Mutations in an antibody Fv modelled against bacterial nitrogen regulatory protein P-II

Target sequence: MGKLNLYQMKKVEIIVRGEDLDFVLDLLEKAGVKGYTIIHNLSGKGSHGFHEGHLLFNEEDVLDMVISVMPEEKVEAILEGLTPFFNKHSGVVFVSDVQVSRLEKFKNG

Starting Fv: VH: QVQLQQSGPEDVKPGASVKISCKASGYSDDPNALGINWVKQSPGKGLEWLAHIFLFGHAEYNPSLKSRATLTVDKSSSTVYLELRSLTSEDSSVYYCARLALIDYAFVMDYWGQGTTVTVSS VL: DIVMTQTPSSLPVSLGDQASISCRSSQSVVSRQGNTFLEWYLQKPGQSPKLLIYKLSNRYSGVPDRFSGSGSGTDFTLKISRVEAEDLGIYYCFQSLQFQGTFGAGTKLELK

Predicted structure:
């Protein structure tokens, strides 16, 4: 009987300027996160990581989002790396609880 | 100034385990210090990256270690440990720790410990 | 695994010479954004390795401007415009594109 078991995981969504995408992907790589989806060319309104009132972004800049589902222990590595980065650069991270079906597949590595 | 101090040399028998320490000082206020790498240097064979650990404890390992290694961090003492198990003569090497650091959007090994010599002999 | 091949294995020089060290990767170390994740390290006799160059061509803090990195795709070069005694030792290239970074076998820069 094929009922789905659900397992707690974390979904991480990271929005940065396109020029900073390599940093985010390298951070995911260093944390052992191999699976992600990139959504290019986002539009939106919000604040960016910057010193108060001193940074402007280029109007040609686009925002990209990286989405990845991972075990909780990898989230701490991602947040550790993002913290110093967002002190100096525009961006935001969302972390949410999700449930995934039990699979024999390893989604993040 | 950042300094990485490693534990002293180890002479061990095949099949034994060893636990090497790497204590960091002078970095407590550096937000770009994200963790520690371990690098092996075998006689005549150059350098091999072994593993890294983030300061909160998540580690990633070179598959060549075949699950024989465990990295841990003691954040209160700013010390990282590399445990190697089931040692063979091929593990006789100098082991370096090196800082995992963020510089200009790159993860680099900018400060290195002095190295720890491990000798495995029957 | 990305294999890094360095040539030559030994490079005899006189002080004041220009030196060039080659490194080749078995596959591209260039990210989709166009950054080249190649580093150079120097290990002087009896010392730990030290970072010289990161992301192909950026000199680490305190590295003299006589060191320069260049290259493309899979072929990379470290140049030293005027070799000084403090430059002697073993140079390693390193790719950091993958979490499992890999070193070349090293090039020993030594006096003739």
């Amino acid at each position: 009987m094929g009922k789905l078991n659900l397992y707690q995981m974390k979904k991480v969504e990271i929005i940065v300027r396109g020029e900073d995408l390599d940093f985010v992907l390298d951070l995911l790589e260093k944390a052992g996160v191999k699976g992600y989806t990139i959504i290019h060319n986002l539009s939106g309104k919000g604040s960016h990581g910057f010193h108060e009132g001193h940074l402007l972004f280029n109007e040609e800049d686009v925002l990209d989002m990286v989405i990845s589902v991972m075990p909780e222990e990898k989230v701490e590595a991602i947040l550790e790396g993002l913290t110093p980065f967002f002190n100096k650069h525009s961006g935001v991270v969302f972390v949410s609880d999700v449930q995934v079906s039990r699979l024999e597949k390893f989604k993040n590595g | 100034q950042v300094q990485l101090q490693q534990s002293g040399p180890e002479d061990v028998k095949p099949g034994a385990s060893v636990k090497i320490s790497c204590k960091a000082s002078g970095y407590s206020d550096d937000p770009n210090a994200l963790g520690i790498n371990w690098v092996k240097q075998s006689p005549g064979k150059g350098l091999e990256w072994l593993a890294h650990i983030f300061l909160f404890g998540h580690a990633e390992y070179n598959p060549s270690l075949k699950s024989r290694a465990t990295l841990t961090v003691d954040k209160s003492s700013s010390t990282v440990y590399l445990e190697l198990r089931s040692l063979t003569s091929e593990d006789s090497s100098v082991y370096y720790c090196a800082r995992l650091a963020l510089i200009d959007y790159a993860f680099v090994m900018d400060y290195w410990g002095q190295g720890t010599t491990v000798t495995v002999s029957s | 695994d990305i294999v890094m091949t360095q040539t030559p294995s030994s490079l005899p020089v006189s002080l004041g010479d220009q030196a060039s060290i080659s490194c080749r990767s078995s596959q591209s170390v260039v990210s989709r954004q166009g950054n080249t994740f190649l580093e150079w390290y120097l290990q002087k006799p009896g010392q730990s390795p030290k970072l010289l160059i990161y992301k192909l061509s950026n000199r680490y803090s305190g590295v003299p401007d006589r060191f320069s990195g260049s290259g493309s795709g899979t072929d990379f070069t470290l140049k030293i415009s005027r070799v000084e005694a403090e430059d002697l030792g073993i140079y390693y290239c390193f790719q950091s594109l993958q979490f499992q970074g890999t070193f070349g076998a090293g090039t020993k820069l030594e006096l003739k």

The starting Fv sat across two helical stretches of the target, roughly D20 to A31 and E73 to K88, and reached H89 in the adjoining loop. The site mixed acidic residues (D22, D26, E29, E80) with K30 and nonpolar ones (F23, L27, A31, A77, F85). All structures and binding outcomes described here were computed, and none was measured. Antibody residues are marked VH or VL and numbered sequentially along each chain, while unmarked residues belong to the target. The parent sequence means the best design at the time.

Carrying VH F54R/F107R and VL F99Y, the Fv was predicted to bind far worse than the parent sequence. No reliable pose emerged. VH F54 had rested against K30, A31, A77 and E80, VH F107 against F23, D26, L27 and K30, and VL F99 against E29. Placing arginines on partly nonpolar surfaces beside K30 was plausibly costly, although no mutation was tested separately.

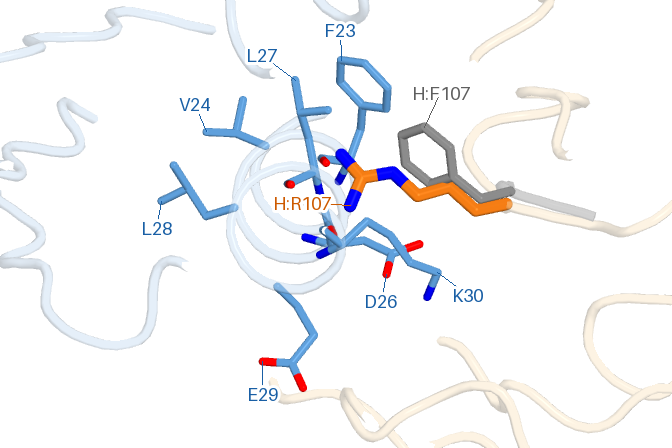
VH F107R, laid onto the parent pose near F23, D26, L27 and K30, with the old side chain gray, the new one orange and target residues blue. Here and below, any dashes link polar atoms that lie close in one sampled model; the text follows the consensus of the predictions, so the two can differ.

VH P31I/F54K/L102S was of interest because it greatly impaired predicted binding. VH P31 had only grazed P84, but VH L102 had packed against F23. This mutant, which also lacked a dependable pose, traded that leucine for a small polar residue and the VH F54 ring for a charge. Either change could have removed useful nonpolar contact.

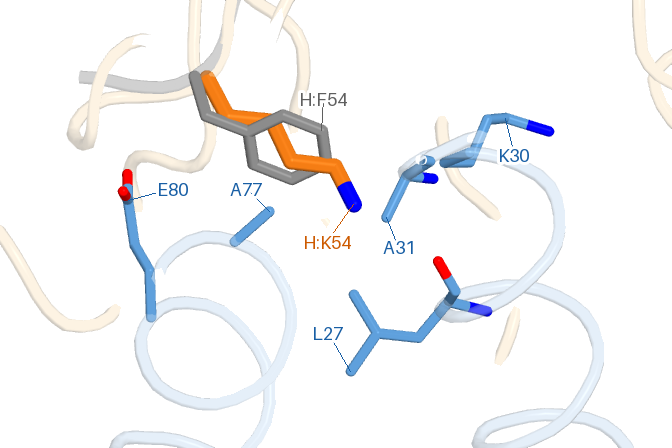
VH F54K, laid onto the parent pose near K30, A31, A77 and E80.

The mutant VH G35A/Y105W with VL F37M was classed as neutral for predicted affinity. Tryptophan at VH 105 kept the tyrosine's packing on F85 and H89 and its hydrogen bond to H89, and also reached F23. The other two positions had been marginal and stayed so. Gains elsewhere, such as VH L34 on L27, may have been offset by lost CDR-H2 contacts with E80. The parent sequence was retained.

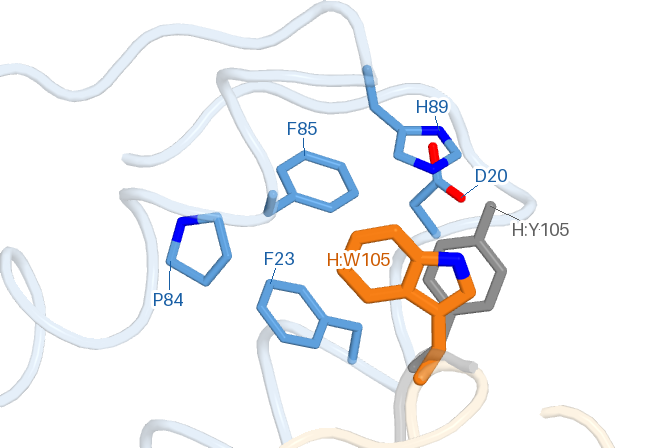
VH Y105W beside F23, F85 and H89.

With VL G34E/S96D/F99N swapped in, the Fv was expected to bind much like the parent sequence, which was kept. VL D96 preserved a backbone hydrogen bond to K30 and added a salt bridge to it. However, VL N99 lost the phenylalanine's contacts with E29, and VL E34 found no stable partner. The pose moved, and VH H52 lost its hydrogen bond to the K30 backbone. The new charge pair thus came with no net gain.

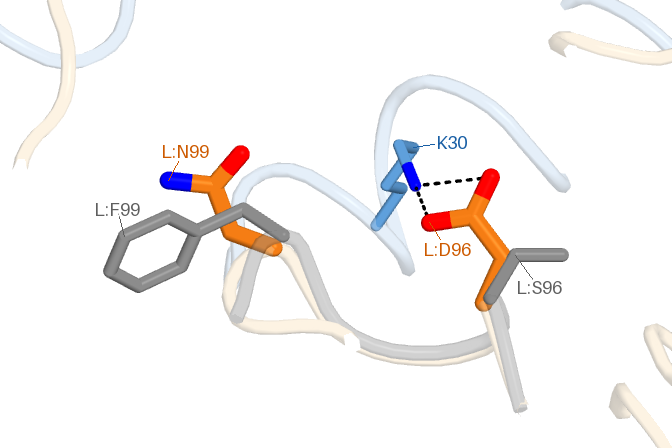
VL S96D/F99N near K30, with the old binder laid onto the new pose.

Carrying VH H52F alone, the Fv was severely impaired in modelled binding. The histidine, in CDR-H2, had packed on K30 and hydrogen-bonded to its backbone, and the mutant had no well-defined pose. Phenylalanine cannot make that bond. Since the preceding mutant had lost the bond without harm, a poor fit of the larger, nonpolar ring may also have contributed.

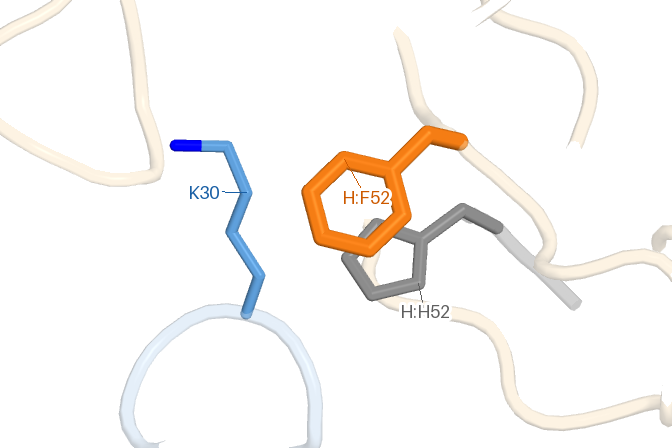
VH H52F next to K30.

VH N32V/F54V/H58I merited attention because it sharply reduced predicted binding. VH N32 had been peripheral, whereas VH H58 had hydrogen-bonded to the A31 backbone and packed on A31, K74 and A77. No pose could be assigned with confidence. Replacing two CDR-H2 rings with branched aliphatic side chains probably disrupted the fit across the helices, though the individual effects were unresolved.

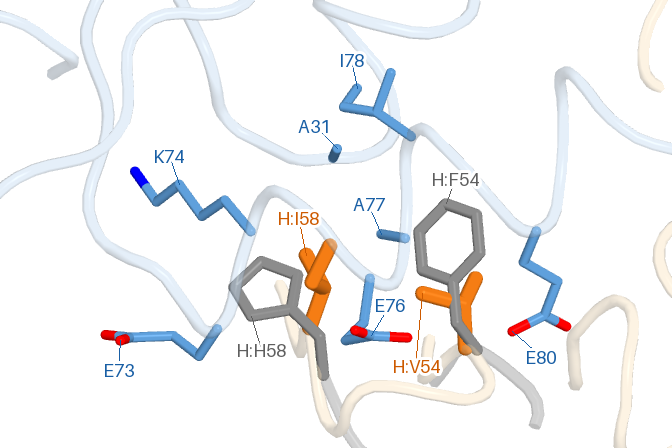
VH F54V/H58I, laid onto the parent pose near A31, K74, A77 and E80.

The mutant VL F99P was classed as strongly affinity-reducing in the prediction. This CDR-L3 residue had packed on E29 and bonded to it through the backbone, and proline left the pose uncertain. Asparagine had been tolerated here in combination, despite losing both contacts. The likelier cause was therefore proline's constraint on the loop, or its lack of a backbone NH.

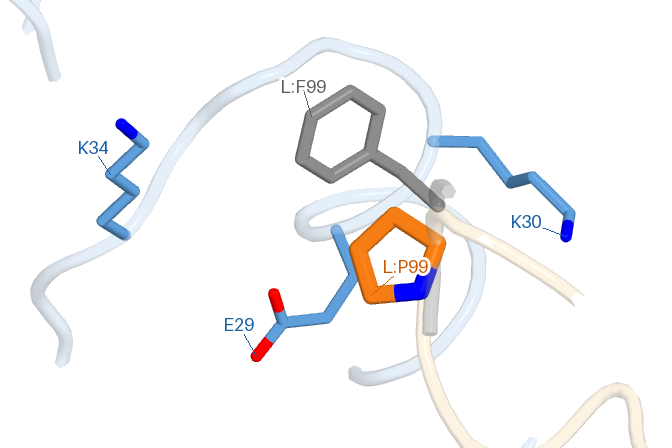
VL F99P near E29, K30 and K34.

Swapping in VH F54Y gave a stronger predicted binder, which became the parent sequence. The tyrosine kept A77 and E80 but left K30 and A31 as the Fv repositioned. VH P31 gained packing and a backbone hydrogen bond with N87, and VH H58 reached E76. Meanwhile VH H52 released K30, and VH H58 lost its bond to A31. The added hydroxyl showed no hydrogen bond to the target, so the benefit seemed to come from the new pose.

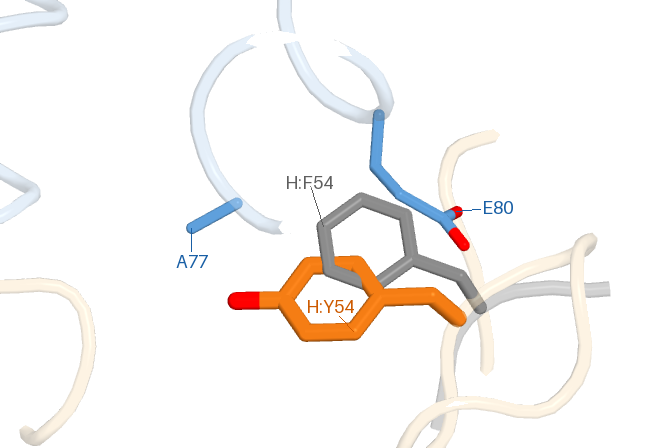
VH F54Y beside A77 and E80, with the old binder laid onto the new pose.

Carrying VH A33M/Y105F/F107I, the Fv fell far below the new parent sequence in predicted binding. In that parent, VH Y105 had hydrogen-bonded to D20 and packed on F23, F85 and H89, while VH F107 had covered F23, K30 and G81. VH A33 had only brushed P84. The mutant yielded no trustworthy pose. Loss of the VH F107 ring was a plausible cause, but the missing hydroxyl and the bulkier methionine could not be excluded.

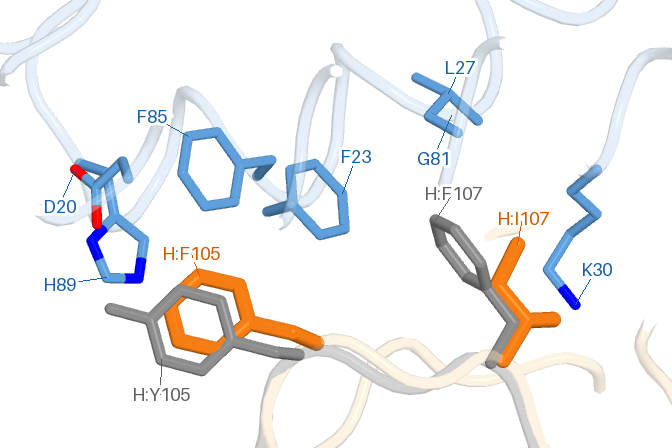
VH Y105F/F107I, laid onto the parent pose near D20, F23, K30, F85 and H89.

VH S28T was informative because it left predicted binding essentially unmoved. Neither residue at this CDR-H1 position made lasting contact with the target, so the extra methyl group presumably had nothing to act on. It was not adopted.

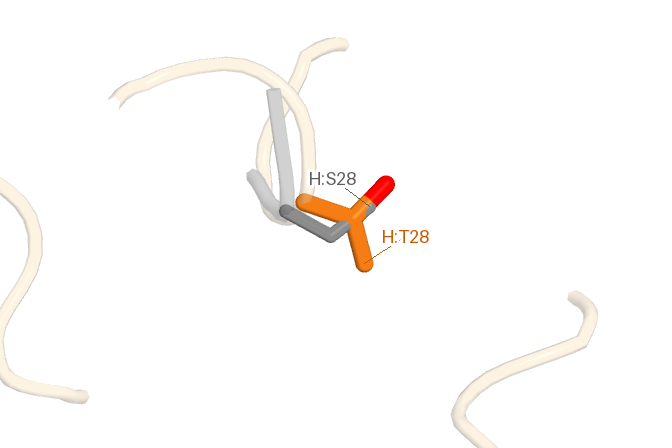
VH S28T, with no target residue close enough to be drawn.

The mutant VH Y54F/L55V/F56G was classed as affinity-enhancing in the model and became the parent sequence. The restored VH F54 still packed on A77 and E80. VH L55 and VH F56 had made only glancing contact with E80, but their replacements both formed backbone hydrogen bonds to it, as did VH G57 and VH H58. VH H58 also gained packing on A77, which VL F99 lost. Smaller side chains and a flexible glycine may have let the CDR-H2 backbone close around the carboxylate, though no single mutation could be credited.

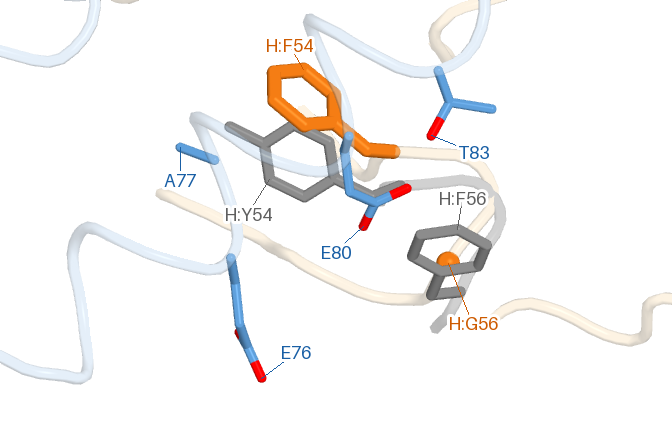
VH Y54F/F56G near E76, A77, E80 and T83.

With VH N32W/H58Y and VL F37E swapped in, the Fv ended up a much weaker predicted binder. VH W32 lost the asparagine's hydrogen bond to K88. VH Y58 kept only packing on E76, giving up the histidine's hydrogen bonds to E76 and E80 and its packing on A77 and E80. VL F37 had rested on D26, and glutamate there formed a salt bridge with K30 but put like charges close together at D26. Contacts from VH P31 to N87 and from VH G57 to E80 also disappeared, so the damage could have had several sources.

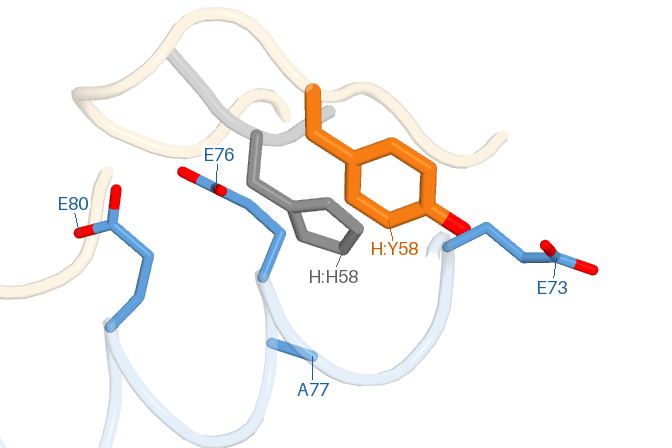
VH H58Y near E73, E76, A77 and E80.

Carrying VL F37Y, the Fv was impaired in predicted binding relative to the parent sequence. The tyrosine only skimmed D22 and D26, where phenylalanine had packed on D26. The pose moved, restoring starting contacts of VH H52 with K30 and VH L34 with G81, while VH P31 left N87 and VH L34 left E80. This CDR-L1 position appeared to help hold the newer pose, with little tolerance even for an added hydroxyl.

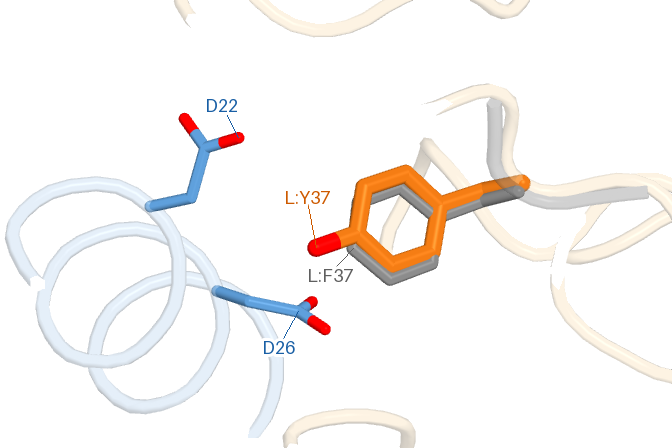
VL F37Y near D22 and D26, with the old binder laid onto the new pose.

VH Y105L was worth examining because it made little difference to computed binding. Leucine kept the packing on F23 and F85 but lost H89 and the hydrogen bond to D20, while VL Q33 gained contact with D26. Together with the earlier tolerance of tryptophan, this suggested that nonpolar bulk mattered more here than the hydroxyl. It also made VH Y105F a less likely cause of the earlier triple mutant's decline. The tyrosine was retained.

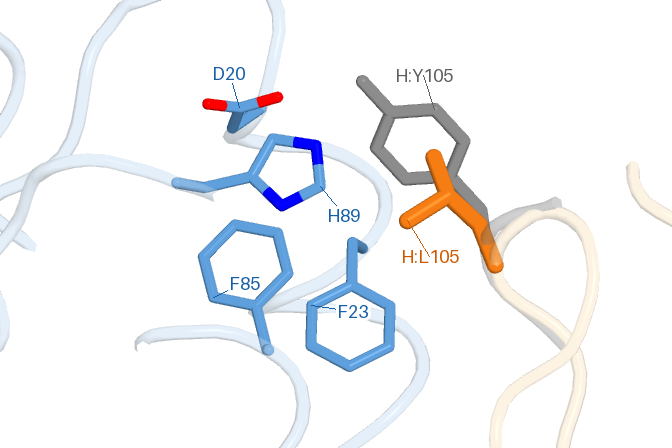
VH Y105L near D20, F23, F85 and H89.

The mutant VH G56K was classed as affinity-neutral by prediction and was not carried forward. Lysine kept the backbone hydrogen bond to E80 and packed against that residue, but formed no salt bridge. Glycine was therefore apparently not essential, and the useful interaction seemed to belong to the main chain.

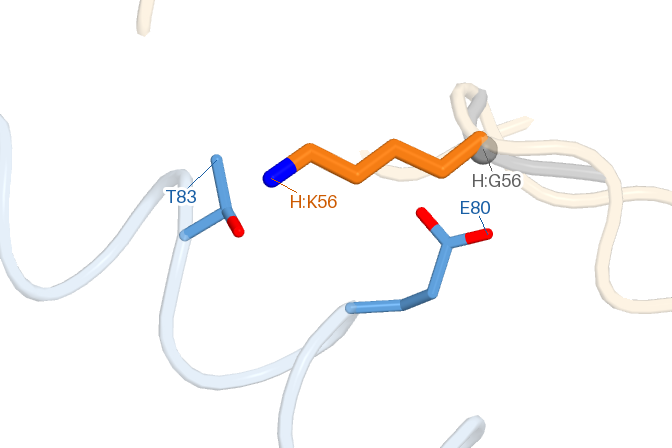
VH G56K beside E80 and T83.

Swapping in VL F37A produced a weaker binder in the model. Alanine did not hold the contact with D26, and the Fv shifted as it had with tyrosine, regaining K30 through VH H52 and losing N87 through VH P31. Removing the ring thus appeared to unsettle the pose much as enlarging it had.

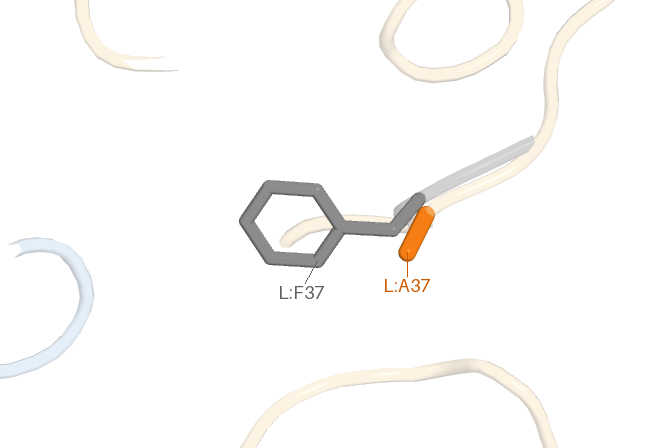
VL F37A, with the old binder laid onto the new pose and no target residue close enough to be drawn.

Carrying VL F37T, the Fv was likewise predicted to bind less well than the parent sequence. Threonine made no sustained target contact, and the same shift followed. Methionine had been tolerated here in combination, but in the starting pose, where VL F37 hardly met the target. The preference for phenylalanine therefore seemed specific to the later pose.

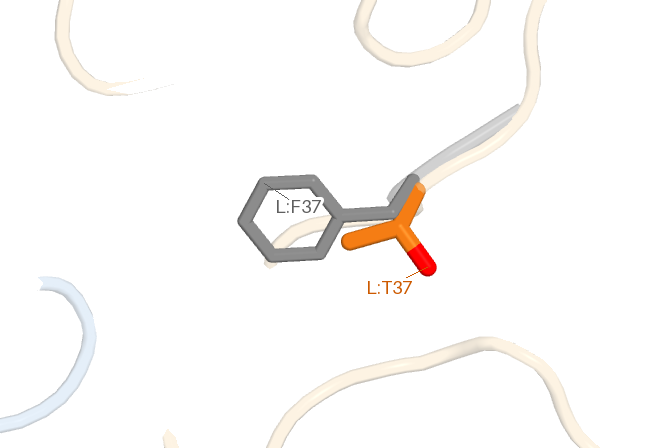
VL F37T, with the old binder laid onto the new pose and no target residue close enough to be drawn.

The best design overall came from VH F54Y followed by VH Y54F/L55V/F56G, and so differed from the start only by VH L55V/F56G. It was predicted to bind far better than the starting Fv, with a confidently modelled interface.

Final Fv: VH: QVQLQQSGPEDVKPGASVKISCKASGYSDDPNALGINWVKQSPGKGLEWLAHIFVGGHAEYNPSLKSRATLTVDKSSSTVYLELRSLTSEDSSVYYCARLALIDYAFVMDYWGQGTTVTVSS VL: DIVMTQTPSSLPVSLGDQASISCRSSQSVVSRQGNTFLEWYLQKPGQSPKLLIYKLSNRYSGVPDRFSGSGSGTDFTLKISRVEAEDLGIYYCFQSLQFQGTFGAGTKLELK

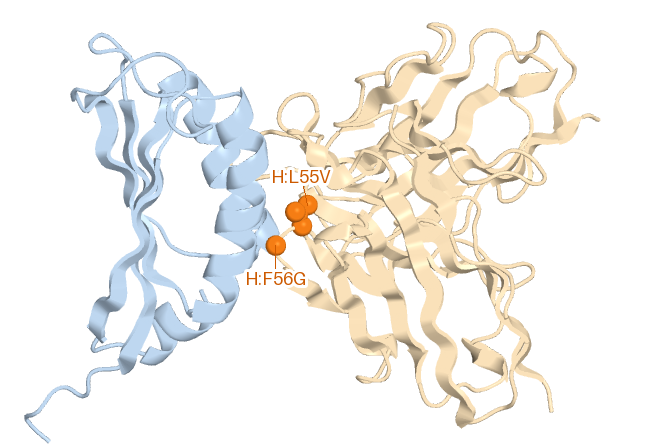
The final complex, with the target pale blue, the binder pale orange and side chains that differ from the start shown as orange spheres.

Overall, the predictions favored a CDR-H2 loop whose backbone, from VH 55 to VH 58, hydrogen-bonded to E80. This was obtained with valine at VH 55 and glycine or lysine at VH 56, flanked by an aromatic ring at VH 54 on A77 and histidine at VH 58 on E76. The patch around F23, P84 and F85 was covered by VH L102, VH F107 and a bulky, largely nonpolar residue at VH 105, where tyrosine and leucine served about equally. VH P31 and VH N32 secured the edge at N87 and K88. On the other helix, D26 took hydrogen bonds from the neutral polar residues VL S31, VL Q33 and VL N35 and packing from VL F37, while VL S96 and VL F99 held K30.

The predictions argued against phenylalanine at VH 52 and proline at VL 99, both tested in the starting pose, and against tyrosine, alanine or threonine at VL 37 in the final one. On the weaker evidence of combined mutations, they also disfavored non-aromatic residues at VH 54 or VH 107, replacement of VH H58, and an acid beside D26. Neither mutant that added a salt bridge to K30 improved predicted binding.